This site on a bacterial DUF1330 domain-containing protein poses a mixed chemical problem. Aromatic and aliphatic side chains from a helix, a loop and nearby strands lie among charged residues of both signs, so a binder has to cover nonpolar surface while accommodating the polar groups around it.

Target sequence: MSKKGYWMAMIDVRDPEVYKQYIEANAKAFVKYGAKFPVRAGRYVSPEGPTGNRHVLVEFDSYEAAIACYESPEYKEASKYRLAASTGHFVIVEGA

Starting minibinder, 75 residues: SDELVRRIAARLERLSPEVAELFLLVIEASRRSRGSPSGEEDERIARRLVADAAAASEADLERVVREYVREVFGV

Here is the predicted structure of the unmutated complex.
């Protein structure tokens, strides 16, 4: 079985209207690279301190696909909206 | 159906090419589903989108599509 690749993020959305633009702009990248969304801003609790107000897990068929999506022209364009609308932590990691 | 999807896309293209693209991206995502739980949810969302878009007035059509796009891709 191939190891998956993941985007993991803890995001503090400050401007929800601009963040909606990120969501729409990013759709093209996610479809191109086959993204799936095991966690999509779900219900949460942060027992050890603040973690933002939006938590996501994006799954790709491989670590290389996760990296390629992040580095793609489609995502780079979309990411401008995320960076304008939010702060947080974002990591790309290989799964088991 | 493919015919209904094409008719909705044509309506959207006349109103907003951007929104027509977003509509088709939801449809493509649902067709590329690999049996994951999120892929099955995306198929359900796509079916609801098609039904609601077919019933929507021109005044509502863009808003309806954007709301479903945000539901599918809302990360």
């Amino acid at each position: 079985m191939s190891k998956k690749g993941y985007w993991m993020a803890m995001i503090d959305v400050r401007d929800p209207e601009v963040y909606k633009q990120y969501i729409e702009a990013n759709a093209k990248a996610f479809v191109k690279y086959g993204a799936k969304f095991p966690v999509r801003a779900g219900r949460y609790v942060s027992p050890e301190g603040p973690t933002g107000n939006r938590h996501v897990l994006v799954e790709f068929d491989s670590y290389e696909a996760a990296i390629a999506c992040y580095e793609s022209p489609e995502y780079k364009e979309a990411s401008k909206y995320r960076l304008a609308a939010s702060t947080g932590h974002f990591v790309i990691v290989e799964g088991a | 159906s493919d015919e209904l999807v094409r008719r909705i896309a044509a309506r959207l293209e006349r109103l907003s090419p951007e929104v027509a693209e977003l509509f088709l991206l939801v449809i493509e995502a649902s067709r590329r589903s690999r049996g994951s739980p999120s892929g099955e949810e995306d198929e359900r969302i796509a079916r609801r989108l098609v039904a609601d878009a077919a019933a929507a007035s021109e005044a509502d059509l863009e808003r309806v599509v954007r709301e479903y796009v945000r539901e599918v891709f809302g990360v």

Structures and outcomes alike are computed rather than measured, with each effect drawn from a comparison of predicted interfaces. Each mutant is built on, and compared with, the incumbent, the best design so far. Residues belong to the binder unless marked as the target's.

## Mutant 1: positions 28 and 75

E28K/V75W is predicted to weaken binding. Position 28 in helix 2 rests against target V31 with either charge. The C-terminal V75 sits among target F30, F37, R40, V56 and V58; tryptophan reaches target Y22 but gives up target R40 and V58, perhaps because the ring is too large to settle in the same place.

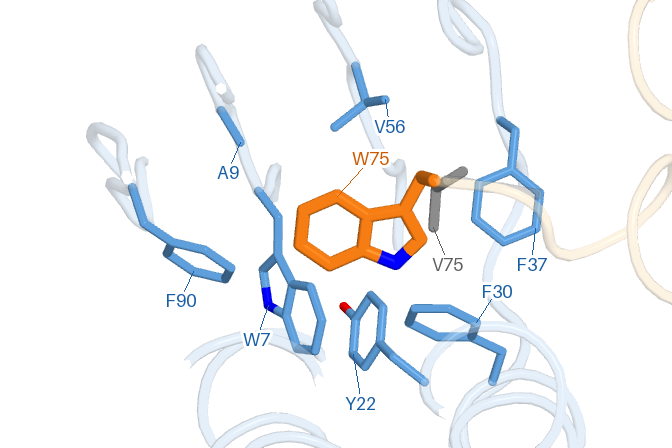
V75W near target Y22, F30, F37 and V56, with the old side chain gray, the new one orange and target residues blue. Dashes in these pictures mark polar contacts in a single prediction; some don't hold up in repeat predictions, and the text doesn't count them.

## Mutant 2: positions 29 and 72

A29G/V72L ranks higher and becomes the incumbent. Position 29 still only grazes target V31, and position 72 in helix 4 keeps its backbone hydrogen bond to target R40. Elsewhere, E18 no longer lies near the like-charged target E24, and L22 leaves that residue too. Reduced repulsion may help, but the mutated residues' own contacts do not explain the gain.

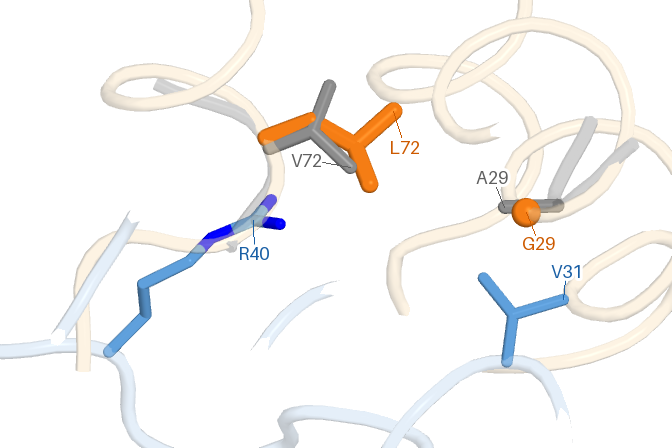
V72L and A29G with target V31 and R40.

## Mutant 3: positions 21 and 66

With E21Y/R66K, predicted binding weakens sharply. Lysine in helix 4 preserves the arginine's packing and salt bridge with target E24. In helix 2, tyrosine leans on target K28 where glutamate forms a salt bridge, so the lost charge pair is a plausible cost.

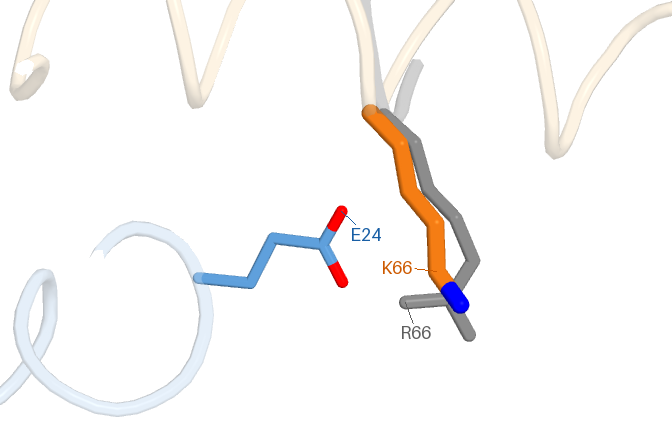
R66K beside target E24.

## Mutant 4: positions 25 and 71

L25W/E71Y ranks far lower, and the binder cannot be placed reliably. In the incumbent, L25 fits against A27, K28 and V31 on the target's helix, while E71 hardly reaches target R40. Tryptophan may crowd the meeting of the two helices, though the tyrosine could contribute.

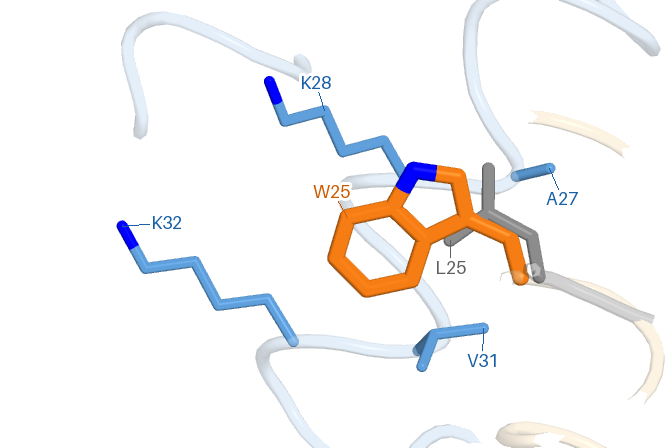
L25W with target A27, K28, V31 and K32.

## Mutant 5: positions 69 and 75

V69K/V75E is predicted to weaken binding greatly and leaves the pose uncertain. The original valines contact target E24 and the largely nonpolar pocket around target F30, F37 and V56, respectively. Stripping water from a glutamate to enter that pocket would probably be costly.

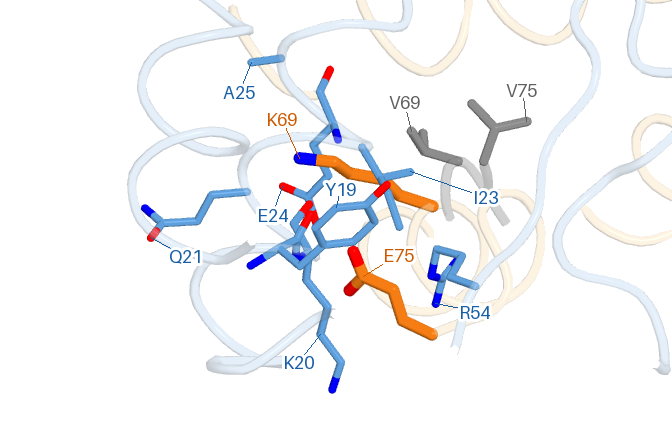
V75E and V69K, laid onto the incumbent's pose, near target Y19, K20, E24 and R54.

## Mutant 6: positions 38 and 70

S38N/R70H is predicted to strengthen binding, and both mutations are carried forward. In the binder's loop, S38 only brushes target F37 and R40, whereas asparagine packs against target F37 and hydrogen-bonds to its backbone, recovering contacts seen in the starting design. Histidine stays against target K20, I23 and E24, trading a salt bridge to the last for a hydrogen bond and removing a positive charge beside target K20. Either change could account for the gain.

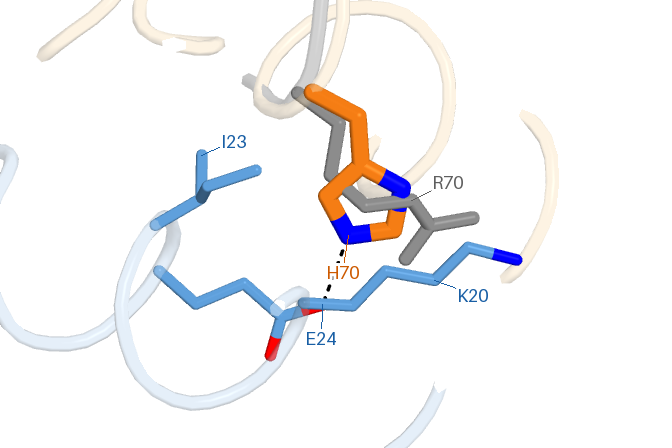
R70H with target K20, I23 and E24.

## Mutant 7: positions 21 and 32

E21F/R32Q falls far below the incumbent, with no dependable pose. Before mutation, E21 is only marginally in contact with target K28, and R32 lies against target V31. These modest contacts do not explain so large a loss.

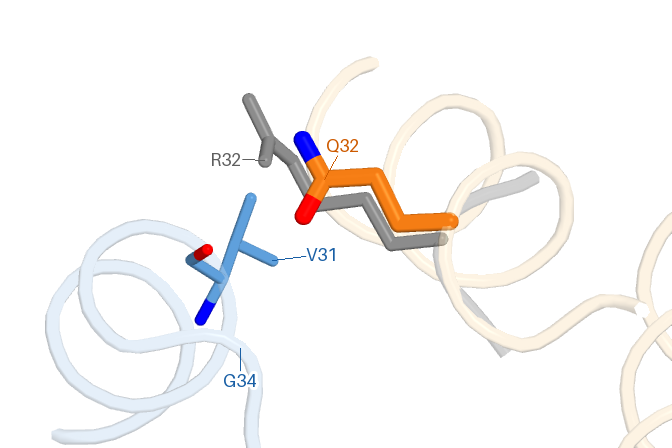
R32Q, superimposed on the incumbent's pose, near target V31 and G34.

## Mutant 8: positions 32 and 73

Much weaker binding is predicted for R32K/F73S. K32 keeps contact with target V31 and adds a hydrogen bond to its backbone. The F73 ring, however, spans target A27, F30, V31 and F37, while serine merely skims target I23. Uncovering that hydrophobic patch is the likely cause.

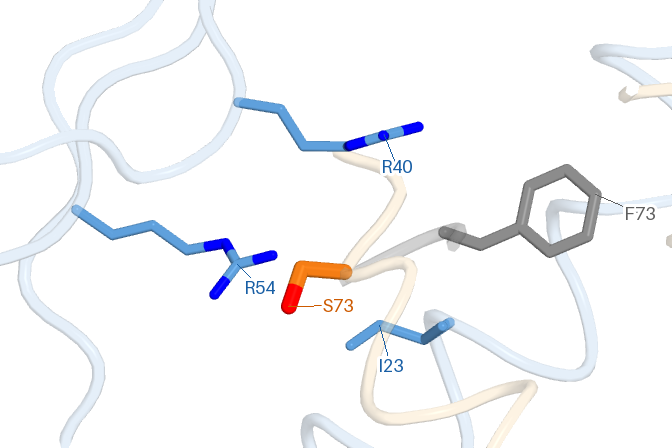
F73S near target I23, R40 and R54, with the old binder laid onto the new pose.

## Mutant 9: positions 38 and 72

N38I/L72D ranks far lower. Isoleucine, whose side chain cannot hydrogen-bond, leaves target F37 for target P38. D72 retains the backbone bond to target R40, but its neighbor F73 loses target F30. Both the loop and the end of helix 4 appear less well seated.

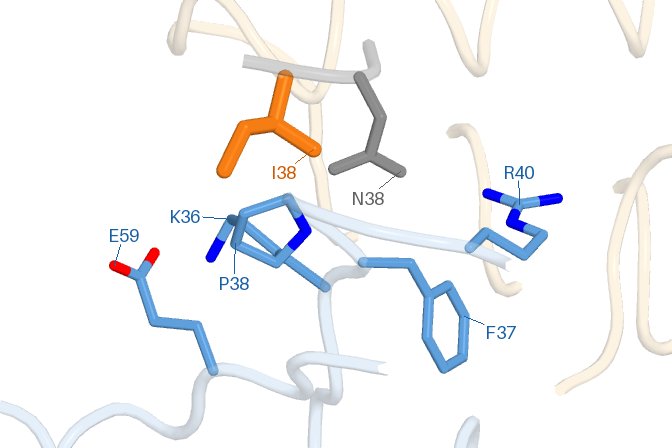
N38I with target K36, F37, P38 and R40.

## Mutant 10: positions 25 and 38

L25F/N38E greatly weakens predicted binding, and no trustworthy pose emerges. As in mutant 4, an aromatic ring may be too bulky against target A27, K28 and V31. Glutamate also lacks the amide that probably serves N38 in bonding to the backbone of target F37.

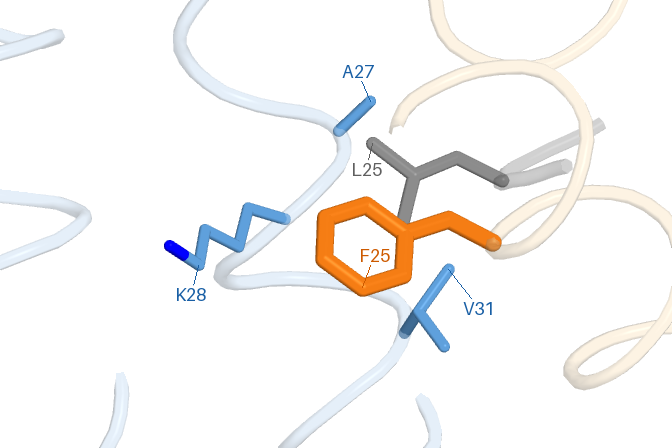
L25F facing target A27, K28 and V31.

## Mutant 11: positions 36 and 38

The loop mutant S36Q/N38Y ranks lower. Glutamine makes less contact with target K36 than serine does. Tyrosine spreads over target K36, F37 and P38 but forfeits the hydrogen bond to the target's backbone, suggesting that broader packing does not make up for what the loop loses.

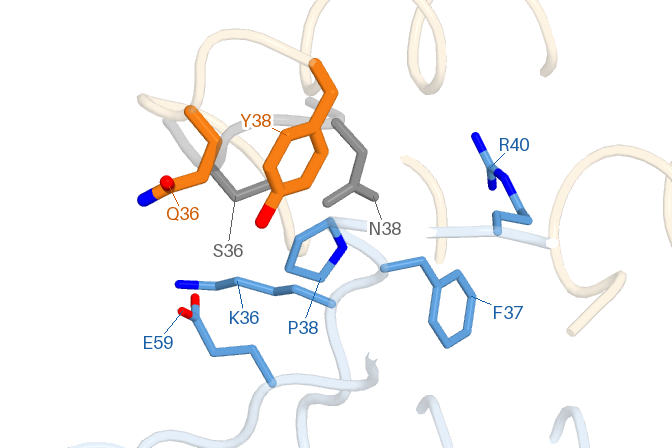
N38Y and S36Q along target K36, F37 and P38.

## Mutant 12: positions 69 and 74

V69I/G74Q is predicted to weaken binding markedly. The contacts offer no explanation: position 69 still meets target E24, and position 74 keeps its backbone hydrogen bond to target R54. Glycine may allow the tail a conformation that is strained for glutamine.

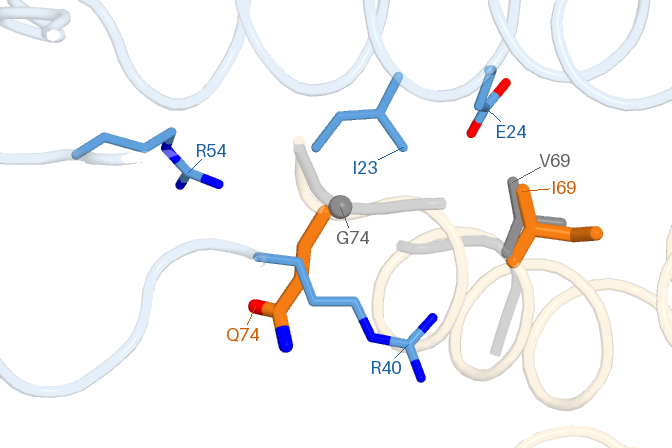
G74Q and V69I with target I23, E24, R40 and R54.

## Mutant 13: positions 29 and 32

G29A/R32I ranks higher and takes over as incumbent. The restored alanine, like glycine, scarcely meets target V31. Isoleucine extends the reach of position 32 from target V31 alone to target G34 and K36 as well, and P37 now contacts target P38. A closer fit along the target's loop may be responsible, although alanine could also steady helix 2.

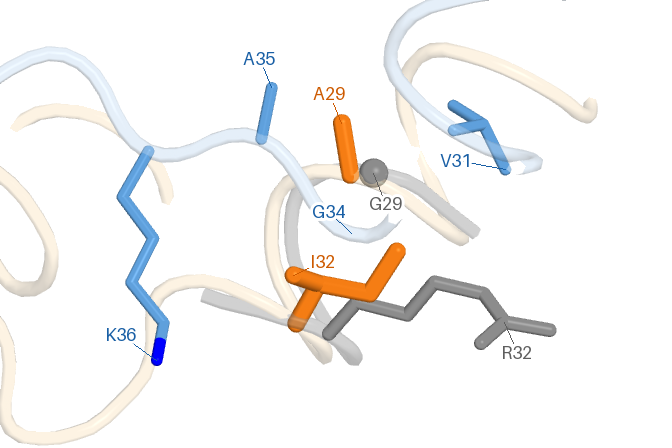
R32I and G29A near target V31, G34, A35 and K36.

## Mutant 14: positions 38 and 75

Predicted binding weakens with N38S/V75A. Serine drops the hydrogen bond to target F37. Alanine still reaches target F30, F37 and V56 and keeps the backbone bond to target Y19, but loses target R40, as does the salt bridge from E41. Both smaller residues seem to loosen the hold on the target's loop.

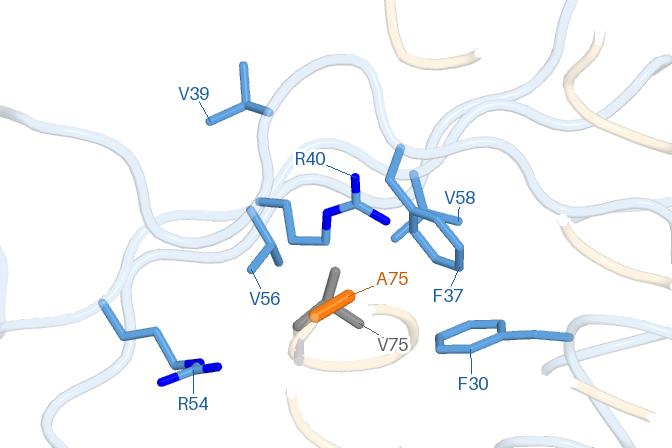
V75A among target F30, F37, R40 and V56.

## Mutant 15: positions 21 and 72

E21Y/L72F ranks far lower. Tyrosine gains packing against target K28, and F72 keeps the backbone bond to target R40. Yet I32, P37 and N38 lose their packing against target K36, P38 and F37, respectively, so the harm may be indirect, through a shift in how the binder sits.

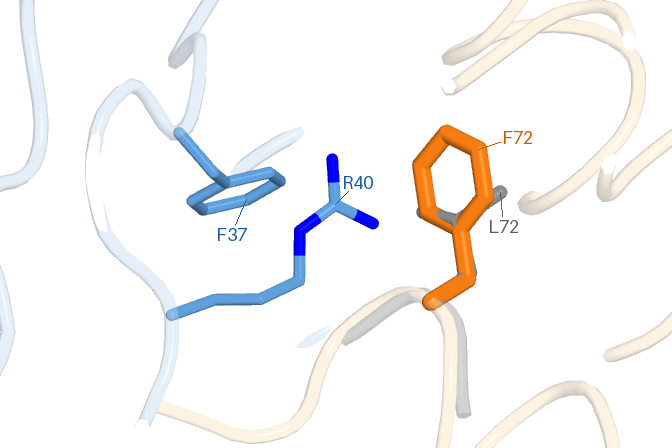
L72F with target F37 and R40.

## Mutant 16: positions 25 and 69

L25I/V69M is predicted to weaken binding substantially. Isoleucine holds target A27 and K28 but misses target V31, and methionine moves from target E24 to target A27. Contacts from S36, P37 and E41 to the target's loop also disappear. Shape seems to matter here even when hydrophobic character is conserved.

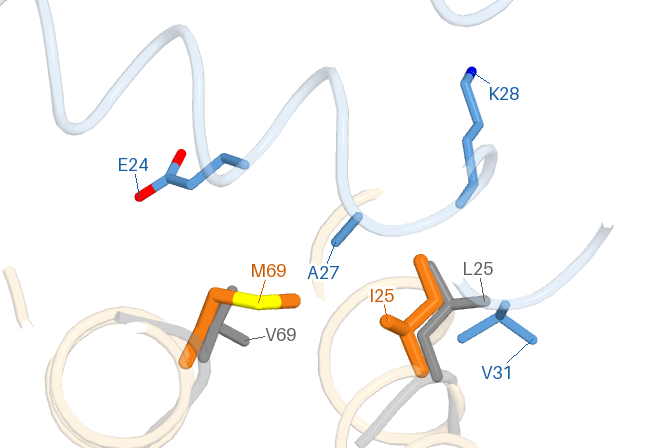
L25I and V69M against target E24, A27, K28 and V31.

## Mutant 17: positions 28 and 72

E28V/L72F ranks below the incumbent. V28 still touches target V31, and F72 still bonds through its backbone to target R40. The same packing by I32, P37 and N38 is lost as in mutant 15, which points to the shared phenylalanine without isolating it.

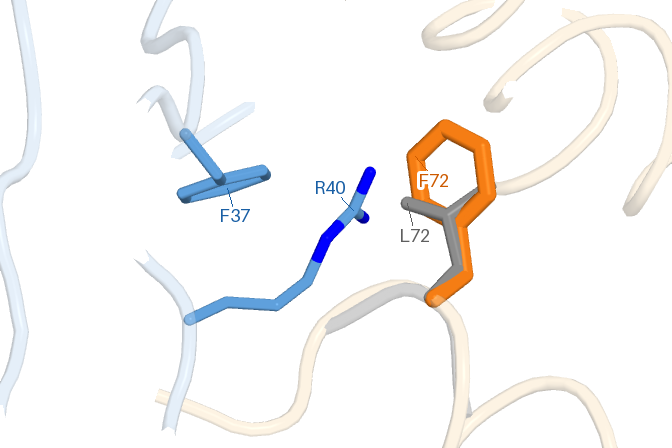
L72F beside target F37 and R40.

## Mutant 18: positions 38 and 72

For N38S/L72F, the prediction is weaker binding. F72 now reaches target F37, while S38 all but leaves it and loses the hydrogen bond. I32 and P37 again part from target K36 and P38, and E41 loses its salt bridge to target R40. The new aromatic contact apparently cannot compensate.

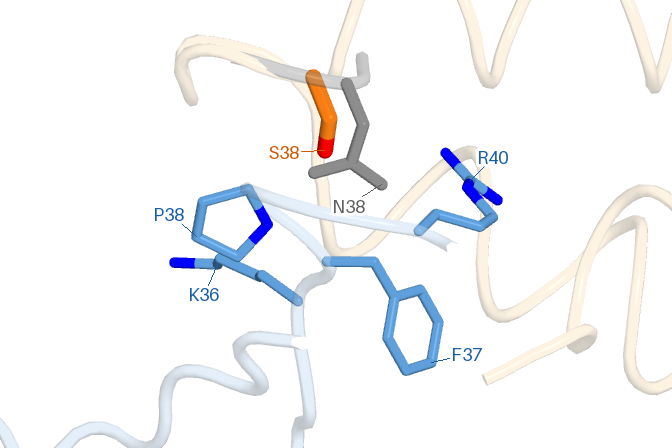
N38S with target K36, F37, P38 and R40.

## Mutant 19: positions 72 and 73

L72I/F73Q ranks far lower. I72 loses the backbone bond to target R40, and glutamine abandons the hydrophobic patch for target I23 and a backbone bond to target R54. V75 also loses target Y19 and F30. As in mutant 8, a polar residue seems a poor substitute for the ring.

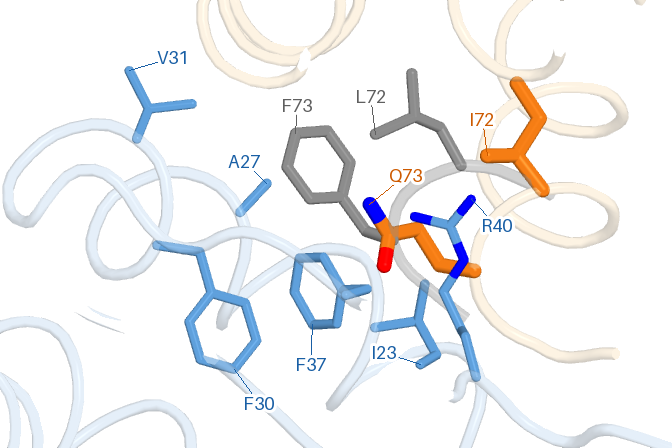
F73Q and L72I near target I23, A27, F30, V31, F37 and R40.

## The final design

Mutant 13 is the best overall. It differs from the start by R32I/S38N/R70H/V72L, ranks far higher, and has a confidently predicted interface.

Final sequence: SDELVRRIAARLERLSPEVAELFLLVIEASRISRGSPNGEEDERIARRLVADAAAASEADLERVVREYVHELFGV

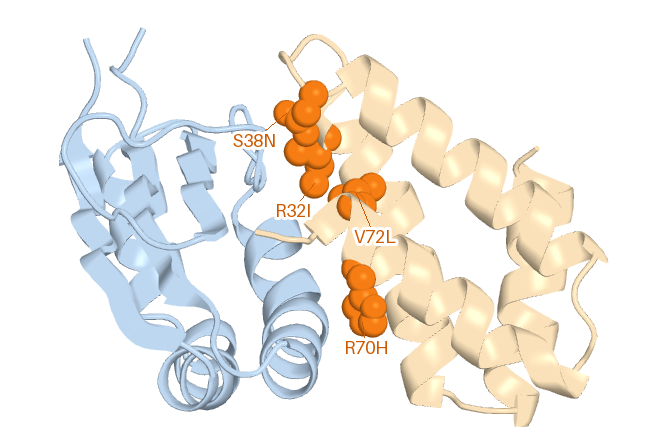
The final complex, with the target pale blue, the binder pale orange and side chains that differ from the start as orange spheres.

## What this target wants

Because every mutant carries two mutations, preferences at single positions are inferences. The predictions favor a closely fitted hydrophobic center: leucine at 25 against the target's helix, phenylalanine at 73 across target A27, F30, V31 and F37, and valine at 75 in the pocket by target V56.

Along the target's loop, they favor isoleucine at 32 and a hydrogen-bonding asparagine at 38, with L72 and G74 offering backbone bonds to target R40 and R54. At the charged rim, the best design pairs E41 and D42 with target R40 and R66 with target E24, and has histidine rather than arginine at 70, beside target K20.

The predictions disfavor designs with aromatics at 21, 25 or 72, polar residues at 73, or a charged, much larger or smaller residue at 75. Replacing V69 or G74 also accompanies large losses, and even conservative substitutions cannot be assumed safe.